Designing an antibody against the BRCT domain of PAX-interacting protein 1

A tyrosine sits in a loop just before a helix, on a surface that also offers glutamates, lysines and hydrophobic side chains. This is our site on the BRCT domain of bovine PAX-interacting protein 1.

The target sequence is: VPEEMFKEVKYYAVGDLDPQVIQLLKAGKAKEVSYNALASHIISEDGDNPEVGEAREVFDLPVVKPSWVILSVQCGALLPVNGFSP

The starting antibody Fv is: VH: EVQLVESGGGLVQPGRSLRLSCTASGFTFIPSHISWVRQAPGKGLEWVAEIRLKSKNYHTEYAESVKGRFTISRDDSKSIVYLQMNSLRTEDTALYYCTRQQPPKKRPKKNHPSREMVWGKGTTVTVSS VL: DIQMTQSPSSVSASVGDRVTITCRASQSVDNDLNWYQQKPGKAPKLLIYAAKNLQSGVPSRFSGSGSGTDFTLTISSLQPEDFASYFCQQLDSSPLTFGGGTKVEME

The predicted pose of the binder on its target:
């Protein structure tokens, strides 16, 4: 894992994330934020959750599945958010 | 226009209970986060409690000063957030605001409204003998 | 919880004075700090966001500086409408805690 691959990532989790995903985010120096409006990325498995709707349509934030984190680590670089929309 | 309106304040004796309501309107989506913030007369602002939208049974957090005595809850069908205040003490006397992040306009702008908070006018709670 | 220590608690000043208010966080909050002005009976008004950025419509005599744990709000030349209370708030992590406030009063 590149040491700081997620250093520009300020994430807001919708629902509970798999602990392995949280560990990868921490290892890559991502920061969890308190409010969705402060995030750079919203991480959610569930695309139908109302928090996702608010983030997407009201705050205009990218929403990605946790697989984005896992696959970015496997590839050694941040993948584009396209294709990971829940 | 986005609005939050608090109600339910009043004069109560120590040890009694009071329930505050925060009614939200003008939002396209039900707000994911609502907080209660209080301000004692002549004092600063104190964060009290926060409730998140139902993604895991409405995650809540409380200031240490109120933990175990106050309960925040929400009824999304009515767009209301409640603060149940039990075992009230004189130091709970304050103006109580509900608040949330203001959503940006539909088209993004450099001067984002998402960093500004929506505040109600507050509801006064006085706890005295 | 992140504790926000604000000083001074009050300051007596005259129109034209330079006023400096500080906030110190118990741990780093990066740049996630707002400054507010509050007049009696009114909700707080945002002055500075992300530590240094002037909110639209706020006079340029207000400025913010700092990052990490130490932050400063400066009013370069106090005006009569600036007699008010001022608060910082960290937005790094929940709960989004406030400083204790600074009351700026007329000499």
């Amino acid at each position: 894992v590149p040491e700081e691959m997620f250093k520009e990532v300020k994430y807001y989790a919708v629902g509970d994330l798999d602990p392995q995903v949280i560990q990868l985010l921490k290892a890559g120096k991502a920061k969890e934020v308190s409010y969705n409006a402060l995030a750079s990325h919203i991480i959610s498995e569930d695309g139908d959750n109302p928090e996702v709707g608010e983030a997407r349509e009201v705050f205009d934030l990218p929403v990605v599945k946790p697989s984005w984190v896992i696959l970015s680590v496997q590839c050694g670089a941040l993948l584009p958010v396209n294709g990971f929309s829940p | 226009e986005v609005q939050l309106v608090e109600s339910g304040g009043g004069l109560v004796q120590p040890g009694r209970s009071l329930r505050l309501s925060c009614t939200a309107s003008g939002f396209t989506f039900i707000p994911s986060h609502i907080s209660w913030v209080r301000q004692a007369p002549g004092k600063g602002l104190e964060w009290v409690a926060e409730i998140r939208l139902k993604s895991k049974n409405y995650h809540t957090e409380y200031a240490e000063s109120v933990k175990g005595r106050f309960t925040i809850s929400r009824d999304d069908s009515k767009s209301i957030v409640y603060l149940q205040m039990n075992s009230l003490r004189t130091e709970d006397t304050a103006l109580y605001y509900c608040t949330r992040q203001q959503p940006p306009k539909k088209r993004p702008k450099k001067n984002h409204p998402s960093r500004e908070m929506v505040w109600g006018k507050g509801t006064t709670v006085t706890v005295s003998s | 919880d992140i504790q926000m220590t604000q000083s001074p608690s009050s300051v007596s000043a005259s129109v034209g004075d330079r006023v400096t208010i500080t906030c110190r966080a118990s741990q780093s909050v990066d740049n996630d700090l707002n400054w507010y002005q509050q007049k009696p009976g009114k909700a707080p008004k945002l002055l500075i966001y992300a530590a240094k950025n002037l909110q639209s419509g706020v006079p340029s005599r207000f400025s913010g500086s700092g990052s990490g744990t130490d932050f400063t709000l400066t009013i370069s030349s106090l005006q009569p409408e600036d007699f008010a209370s001022y608060f910082c708030q960290q937005l790094d992590s929940s709960p989004l805690t406030f400083g204790g406030g600074t009351k700026v009063e007329m000499e």

Numbering runs sequentially along each chain and follows no antibody scheme. Every structure and outcome here is computed, so statements about binding describe a predicted interface that no experiment has tested.

In the starting model, that tyrosine, target Y35, lies against heavy-chain H33 and light-chain L96. Light-chain aspartates pair with target K10 and K31, while the heavy chain meets target E51, E54, V58 and F59. Each round makes one or more swaps in the best design so far and is judged against it.

Problem: What does light-chain D32V, in CDR-L1, do to the design?

Solution: It brings a predicted gain, and we keep it. The aspartate's salt bridge with target K10 gives way to valine packing against target L38, and heavy-chain F29 and E116 pick up target P50 and F59, respectively. Covering a leucine may be worth more here than an ion pair that competes with water.

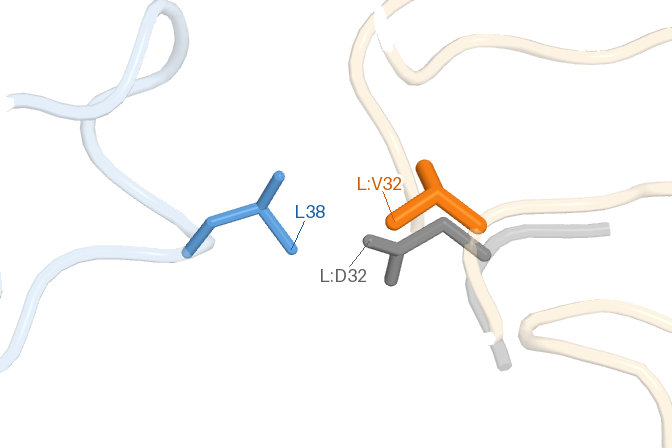
Light-chain D32V is shown by target L38 in the new pose, with the old side chain gray, the new one orange and the target blue. Each close-up shows one of several predicted models, with close polar atoms joined by dashes; the text counts only contacts that most of the models share.

Problem: How does heavy-chain F29T, in CDR-H1, fare?

Solution: It ranks far worse. The phenylalanine lies along target P50, G53, E54, E57 and V58, whereas with threonine the model cannot place the antibody reliably. A small polar side chain probably cannot cover that stretch.

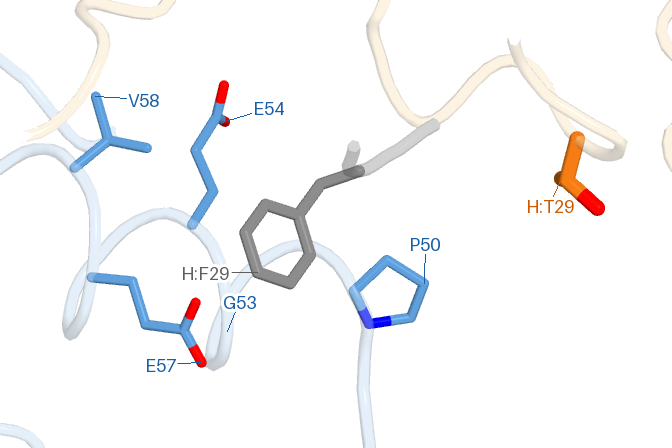
Heavy-chain F29T is laid onto the earlier pose beside target P50, G53, E54, E57 and V58.

Problem: And what about heavy-chain F29L?

Solution: This too is a large predicted loss, so F29 stays. Leucine is hydrophobic, yet again no dependable pose emerges. At this stage the position seems to need the ring's size or flatness.

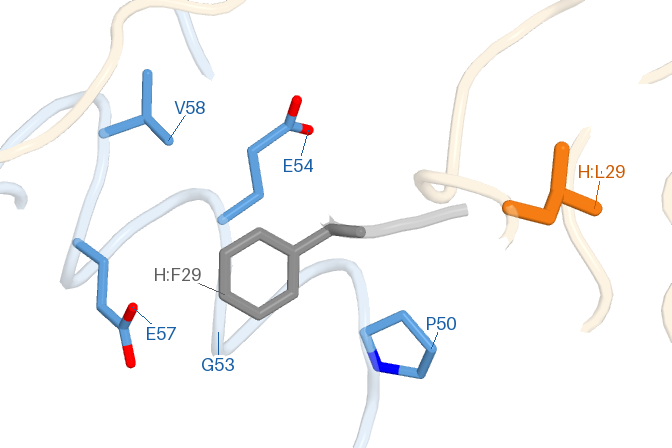
Heavy-chain F29L is laid onto the earlier pose beside target P50, G53, E54, E57 and V58.

Problem: What follows from heavy-chain K105R, which exchanges one positive side chain for another in CDR-H3?

Solution: The variant is predicted to bind more weakly. Arginine keeps lysine's packing against target A37 and F59 and adds a hydrogen bond to the backbone of target A39. However, heavy-chain Q102, H112 and E116 lose contacts, suggesting that the larger group disturbs its own loop.

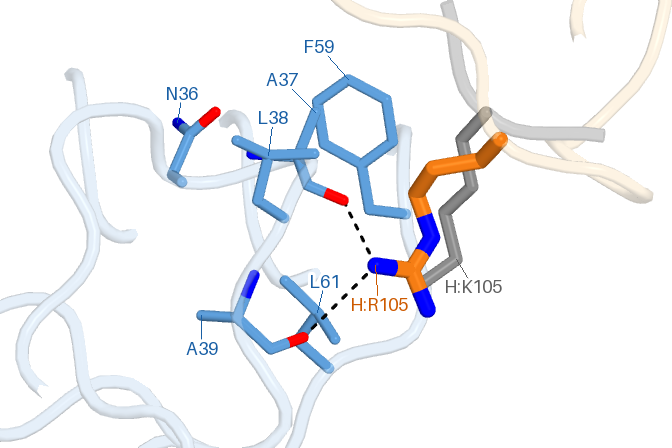
Heavy-chain K105R appears with target A37, A39, F59 and their neighbours.

Problem: Suppose we combine heavy-chain Q101L in CDR-H3 with light-chain S94F in CDR-L3. What happens?

Solution: The pair ranks better and is carried forward. The leucine only grazes target Y35, as glutamine does, and the phenylalanine brushes target S34 where serine has no lasting contact. Elsewhere, heavy-chain H33 and E50 gain hydrogen bonds to target Y12 and Y35, respectively, while heavy-chain F29 loses much of its packing. The benefit may be indirect, and we cannot assign it to either swap.

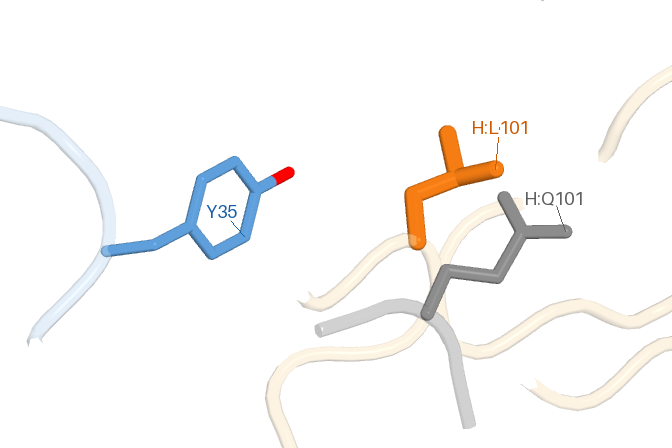
Heavy-chain Q101L is shown beside target Y35.

Problem: What do you expect from heavy-chain H33V in CDR-H1, with P103Y and P108I in CDR-H3?

Solution: The design is far less likely to bind, by the model, and has no trustworthy pose. Before the swaps, H33 bonds to target Y12, H33 and P103 both rest against target Y35, and P108 skims target V58. Disturbing the tyrosine contacts or loosening a proline-stiffened loop could each be responsible.

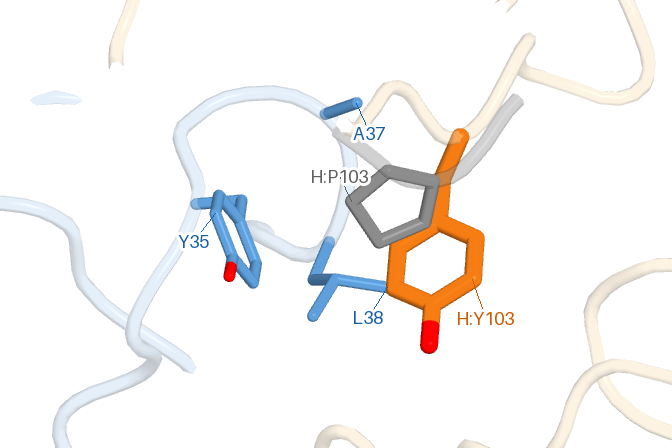
Heavy-chain P103Y is drawn with target Y35, A37 and L38.

Problem: Where does heavy-chain Q102T, in CDR-H3, rank?

Solution: It ranks far worse. Glutamine hydrogen-bonds to target N36, while threonine only brushes target A37, and heavy-chain R115 comes away from target F59. Both side chains are polar, so reach is probably what matters.

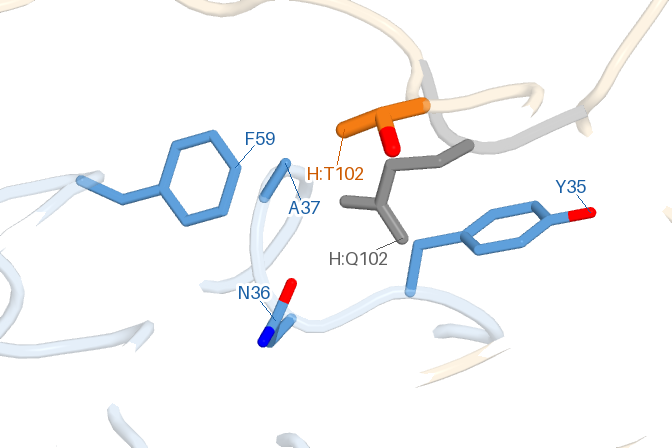
Heavy-chain Q102T appears among target Y35, N36, A37 and F59.

Problem: Turning to CDR-H2, what is the effect of heavy-chain R52Q?

Solution: The predicted loss is large. Arginine donates a hydrogen bond to the backbone of target S34, and the glutamine variant finds no convincing placement. The shorter, neutral side chain may be unable to supply that anchor.

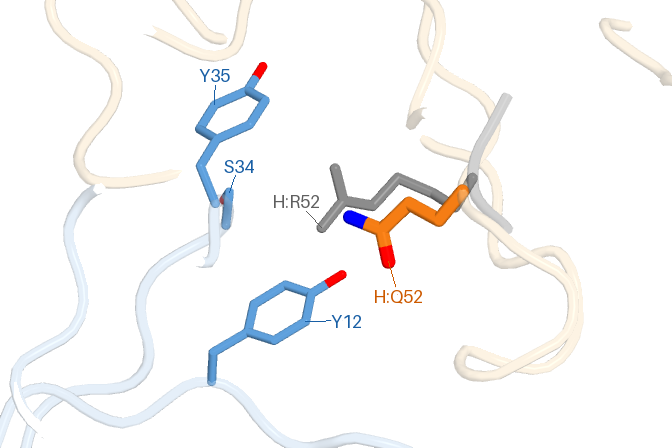
Heavy-chain R52Q is shown with target Y12, S34 and Y35.

Problem: In the same loop, how does heavy-chain K56S do?

Solution: It is predicted to bind much more weakly. Lysine lies against target Y12, bonds to the backbone of target A13 and forms a salt bridge with target E32. Serine offers a hydrogen bond to target E51 instead, apparently a poor substitute for a long chain with a charged tip.

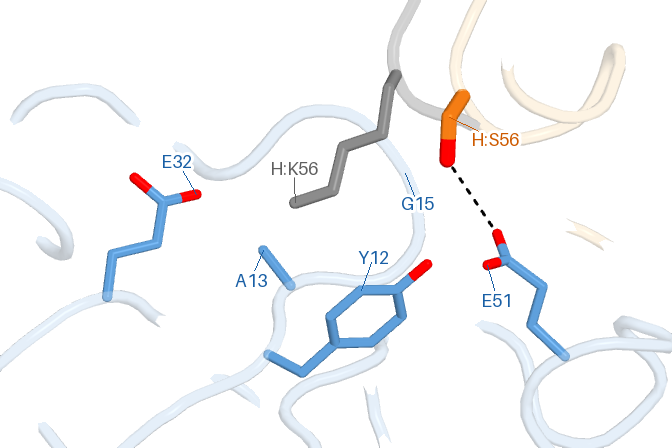
Heavy-chain K56S is drawn with target Y12, A13, E32 and E51.

Problem: What happens next door with heavy-chain S55V?

Solution: We get a large predicted loss. Serine hydrogen-bonds to target E51 and pairs backbone to backbone with target G15. Valine keeps the packing against target V14 and adds target N49, but makes neither bond. Those polar links seem to count for more than extra hydrophobic surface.

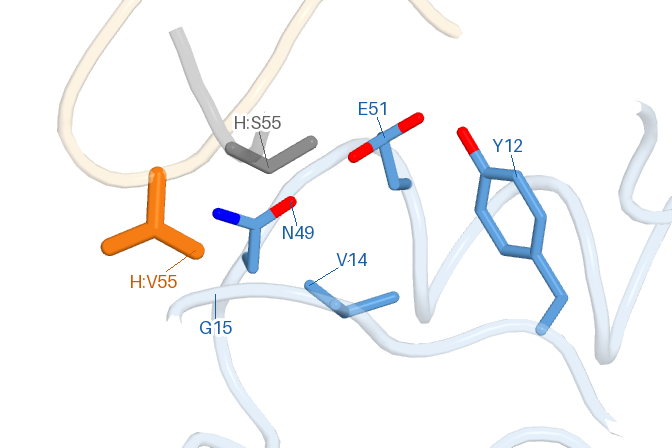
Heavy-chain S55V appears beside target V14, G15, N49 and E51.

Problem: Back in CDR-H3, what does heavy-chain R115F bring?

Solution: By the model, binding becomes far less likely. Arginine lies across target V58 and F59, whereas phenylalanine sits against target A37, and light-chain D30 switches from target K31 to K10. The rigid ring may shift the antibody where the flexible arginine fits.

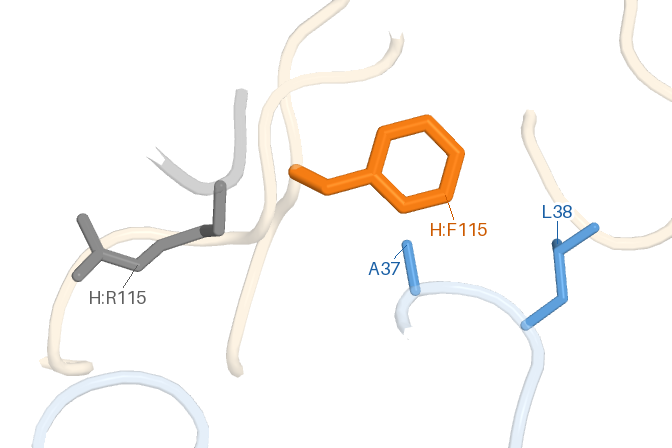
Heavy-chain R115F is shown near target A37 and L38, with the old binder laid onto the new pose.

Problem: How do light-chain D92Q and F94A, both in CDR-L3, fare together?

Solution: They rank far worse. Neutral glutamine gives up the salt bridge with target K31, and alanine loses the ring's faint touch on target S34. The bond from heavy-chain H33 to target Y12 also disappears. The missing charge is a plausible cause, though this round cannot separate the swaps.

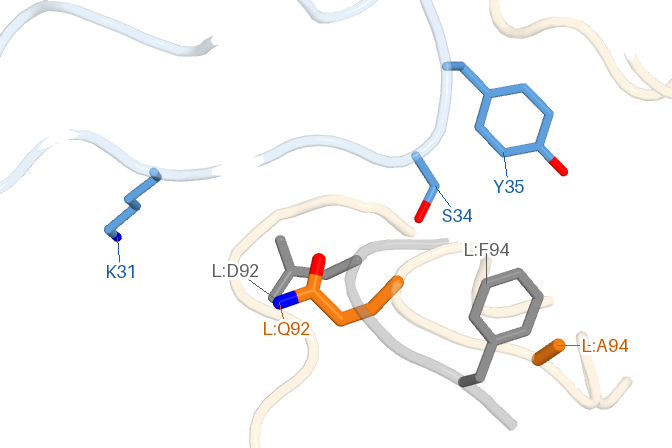
Light-chain D92Q and F94A are drawn with target K31, S34 and Y35.

Problem: What comes of heavy-chain R52F in CDR-H2 and H112Y in CDR-H3, with light-chain L96V in CDR-L3?

Solution: Much weaker binding is predicted. Tyrosine meets target V58 as histidine does, and valine, like leucine, hardly reaches target Y35. Phenylalanine cannot make arginine's bond to the backbone of target S34. Given R52Q, that is the likeliest cause, although it is not isolated here.

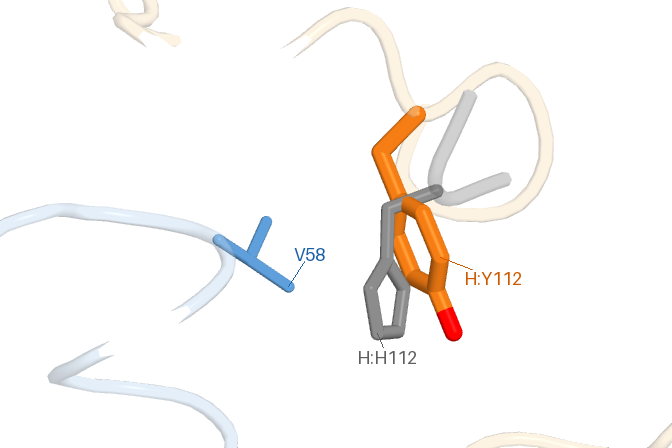
Heavy-chain H112Y is shown beside target V58.

Problem: What would you predict for heavy-chain P31T in CDR-H1, with K105G and S114N in CDR-H3?

Solution: This design is predicted to bind more tightly and becomes the best design so far. Where proline only skims target P50, threonine packs against target P50 and E51 and hydrogen-bonds to target E54. Asparagine, replacing a serine with no stable contact, bonds to that same E54. Glycine gives up lysine's packing against target F59. Supplying donors to the carboxylate plausibly helps, but the credit belongs to the set.

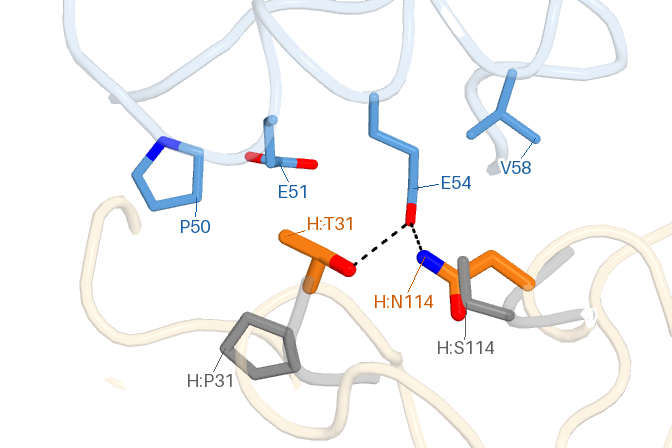
Heavy-chain P31T and S114N appear with target P50, E51, E54 and V58.

Problem: How does the design respond to heavy-chain S55E in CDR-H2 and R107L in CDR-H3?

Solution: It shows a predicted loss. Glutamate bonds to target N49 but puts a negative charge near target E51, serine's former partner. Leucine, like arginine, makes only glancing contact with target F59. Repulsion is a reasonable explanation, and removing a positive charge near target D60 may add to it.

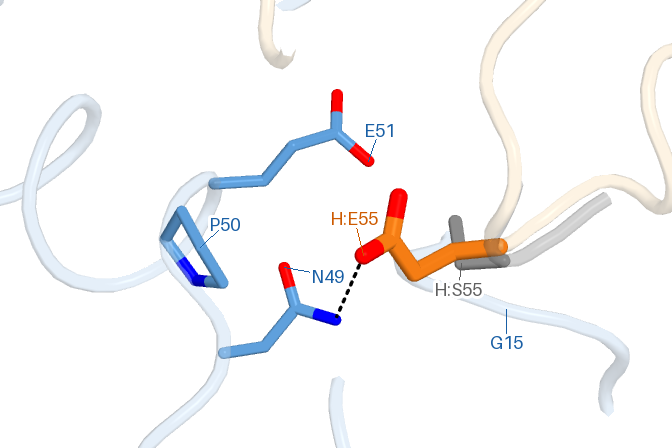
Heavy-chain S55E is drawn with target G15, N49, P50 and E51.

Problem: What does heavy-chain L53T do in CDR-H2?

Solution: It makes binding more likely, by the model, and we carry it forward. Threonine preserves leucine's packing against target E51 and adds a hydrogen bond to it. Nearby, heavy-chain S55 regains its backbone bond with target G15, and heavy-chain K56 returns to target Y12 and E32. A small hydroxyl-bearing residue seems to suit the carboxylate and let the loop settle.

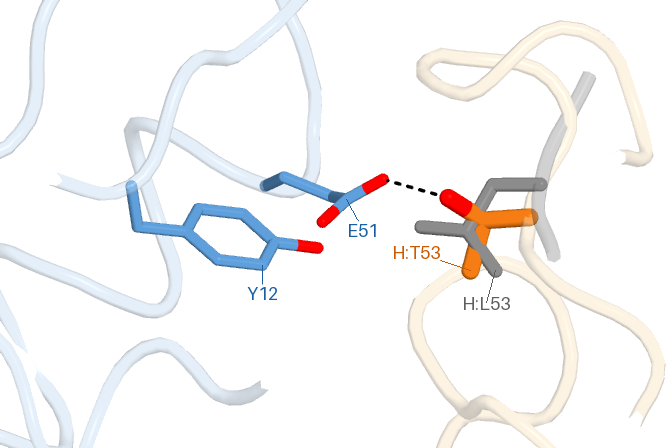
Heavy-chain L53T is shown with target Y12 and E51.

Problem: Where do heavy-chain T31V and N114H, with light-chain F94Y, leave us?

Solution: The variant ranks worse. Valine and histidine both touch target E54, but the hydrogen bonds from threonine and asparagine are gone. Tyrosine rests on target S34 just as phenylalanine does. The glutamate appears to want bonding partners as well as cover.

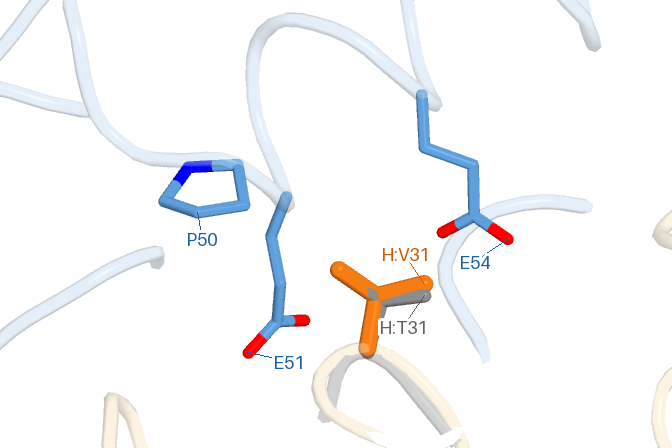
Heavy-chain T31V appears beside target P50, E51 and E54.

Problem: What is the outcome of heavy-chain T31R, E50Y and R107K, one in each heavy-chain CDR?

Solution: It is a large predicted loss. The new arginine forms a salt bridge with target E57 but lacks threonine's bond to target E54. Tyrosine still touches target Y35 without glutamate's hydrogen bond, and lysine drops the contact of R107 with target D60. Heavy-chain R52 and K56 also lose their bonds to the target backbone, so the damage may be spread across the site.

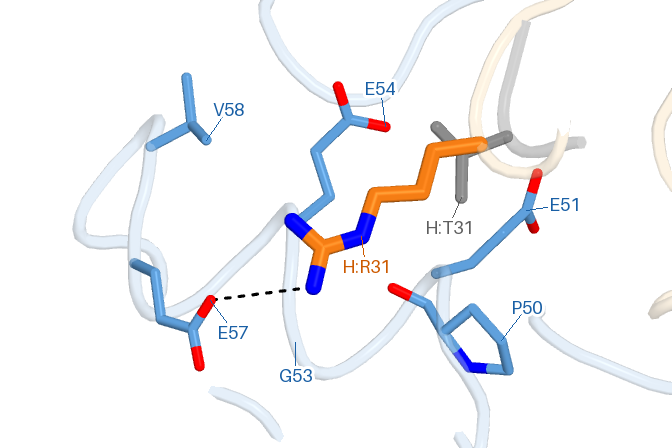
Heavy-chain T31R is drawn with target P50, G53, E54, E57 and their neighbours.

The best design overall comes from the L53T round and ranks far better than the start. It carries heavy-chain P31T, L53T, Q101L, K105G and S114N, with light-chain D32V and S94F, and its interface is modelled with confidence.

Its sequence is: VH: EVQLVESGGGLVQPGRSLRLSCTASGFTFITSHISWVRQAPGKGLEWVAEIRTKSKNYHTEYAESVKGRFTISRDDSKSIVYLQMNSLRTEDTALYYCTRLQPPGKRPKKNHPNREMVWGKGTTVTVSS VL: DIQMTQSPSSVSASVGDRVTITCRASQSVDNVLNWYQQKPGKAPKLLIYAAKNLQSGVPSRFSGSGSGTDFTLTISSLQPEDFASYFCQQLDSFPLTFGGGTKVEME

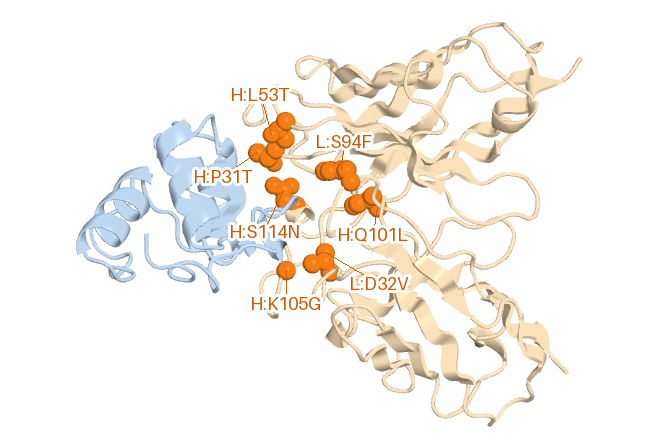
The whole final complex shows the target in pale blue and the antibody in pale orange, with side chains that differ from the start as orange spheres.

So what does this target want? The predictions favor compact hydrogen-bond donors facing its acidic helix: heavy-chain T53 and S55 for target E51, and heavy-chain T31 and N114 for target E54. They favor longer side chains where reach seems necessary, with heavy-chain R52 bonding to the backbone of target S34, heavy-chain K56 pairing with target E32, and heavy-chain Q102 bonding to target N36. Around target Y35, they favor packing from heavy-chain H33 and P103 and a hydrogen bond from heavy-chain E50.

In the light chain, the favored design has a small hydrophobic V32 against target L38, an aromatic F94 against target S34, and acidic D30 and D92 beside target K31. Target V58 and F59 are best served, among the variants tried, by the long, flexible heavy-chain R115.

The predictions argue against shortening the long polar anchors, replacing donors with purely hydrophobic groups, or placing a negative charge next to target E51. They also disfavor shrinking heavy-chain F29, at least while it lies along the helix. Finally, they suggest judging any new contact by what the rest of the interface gives up to make it.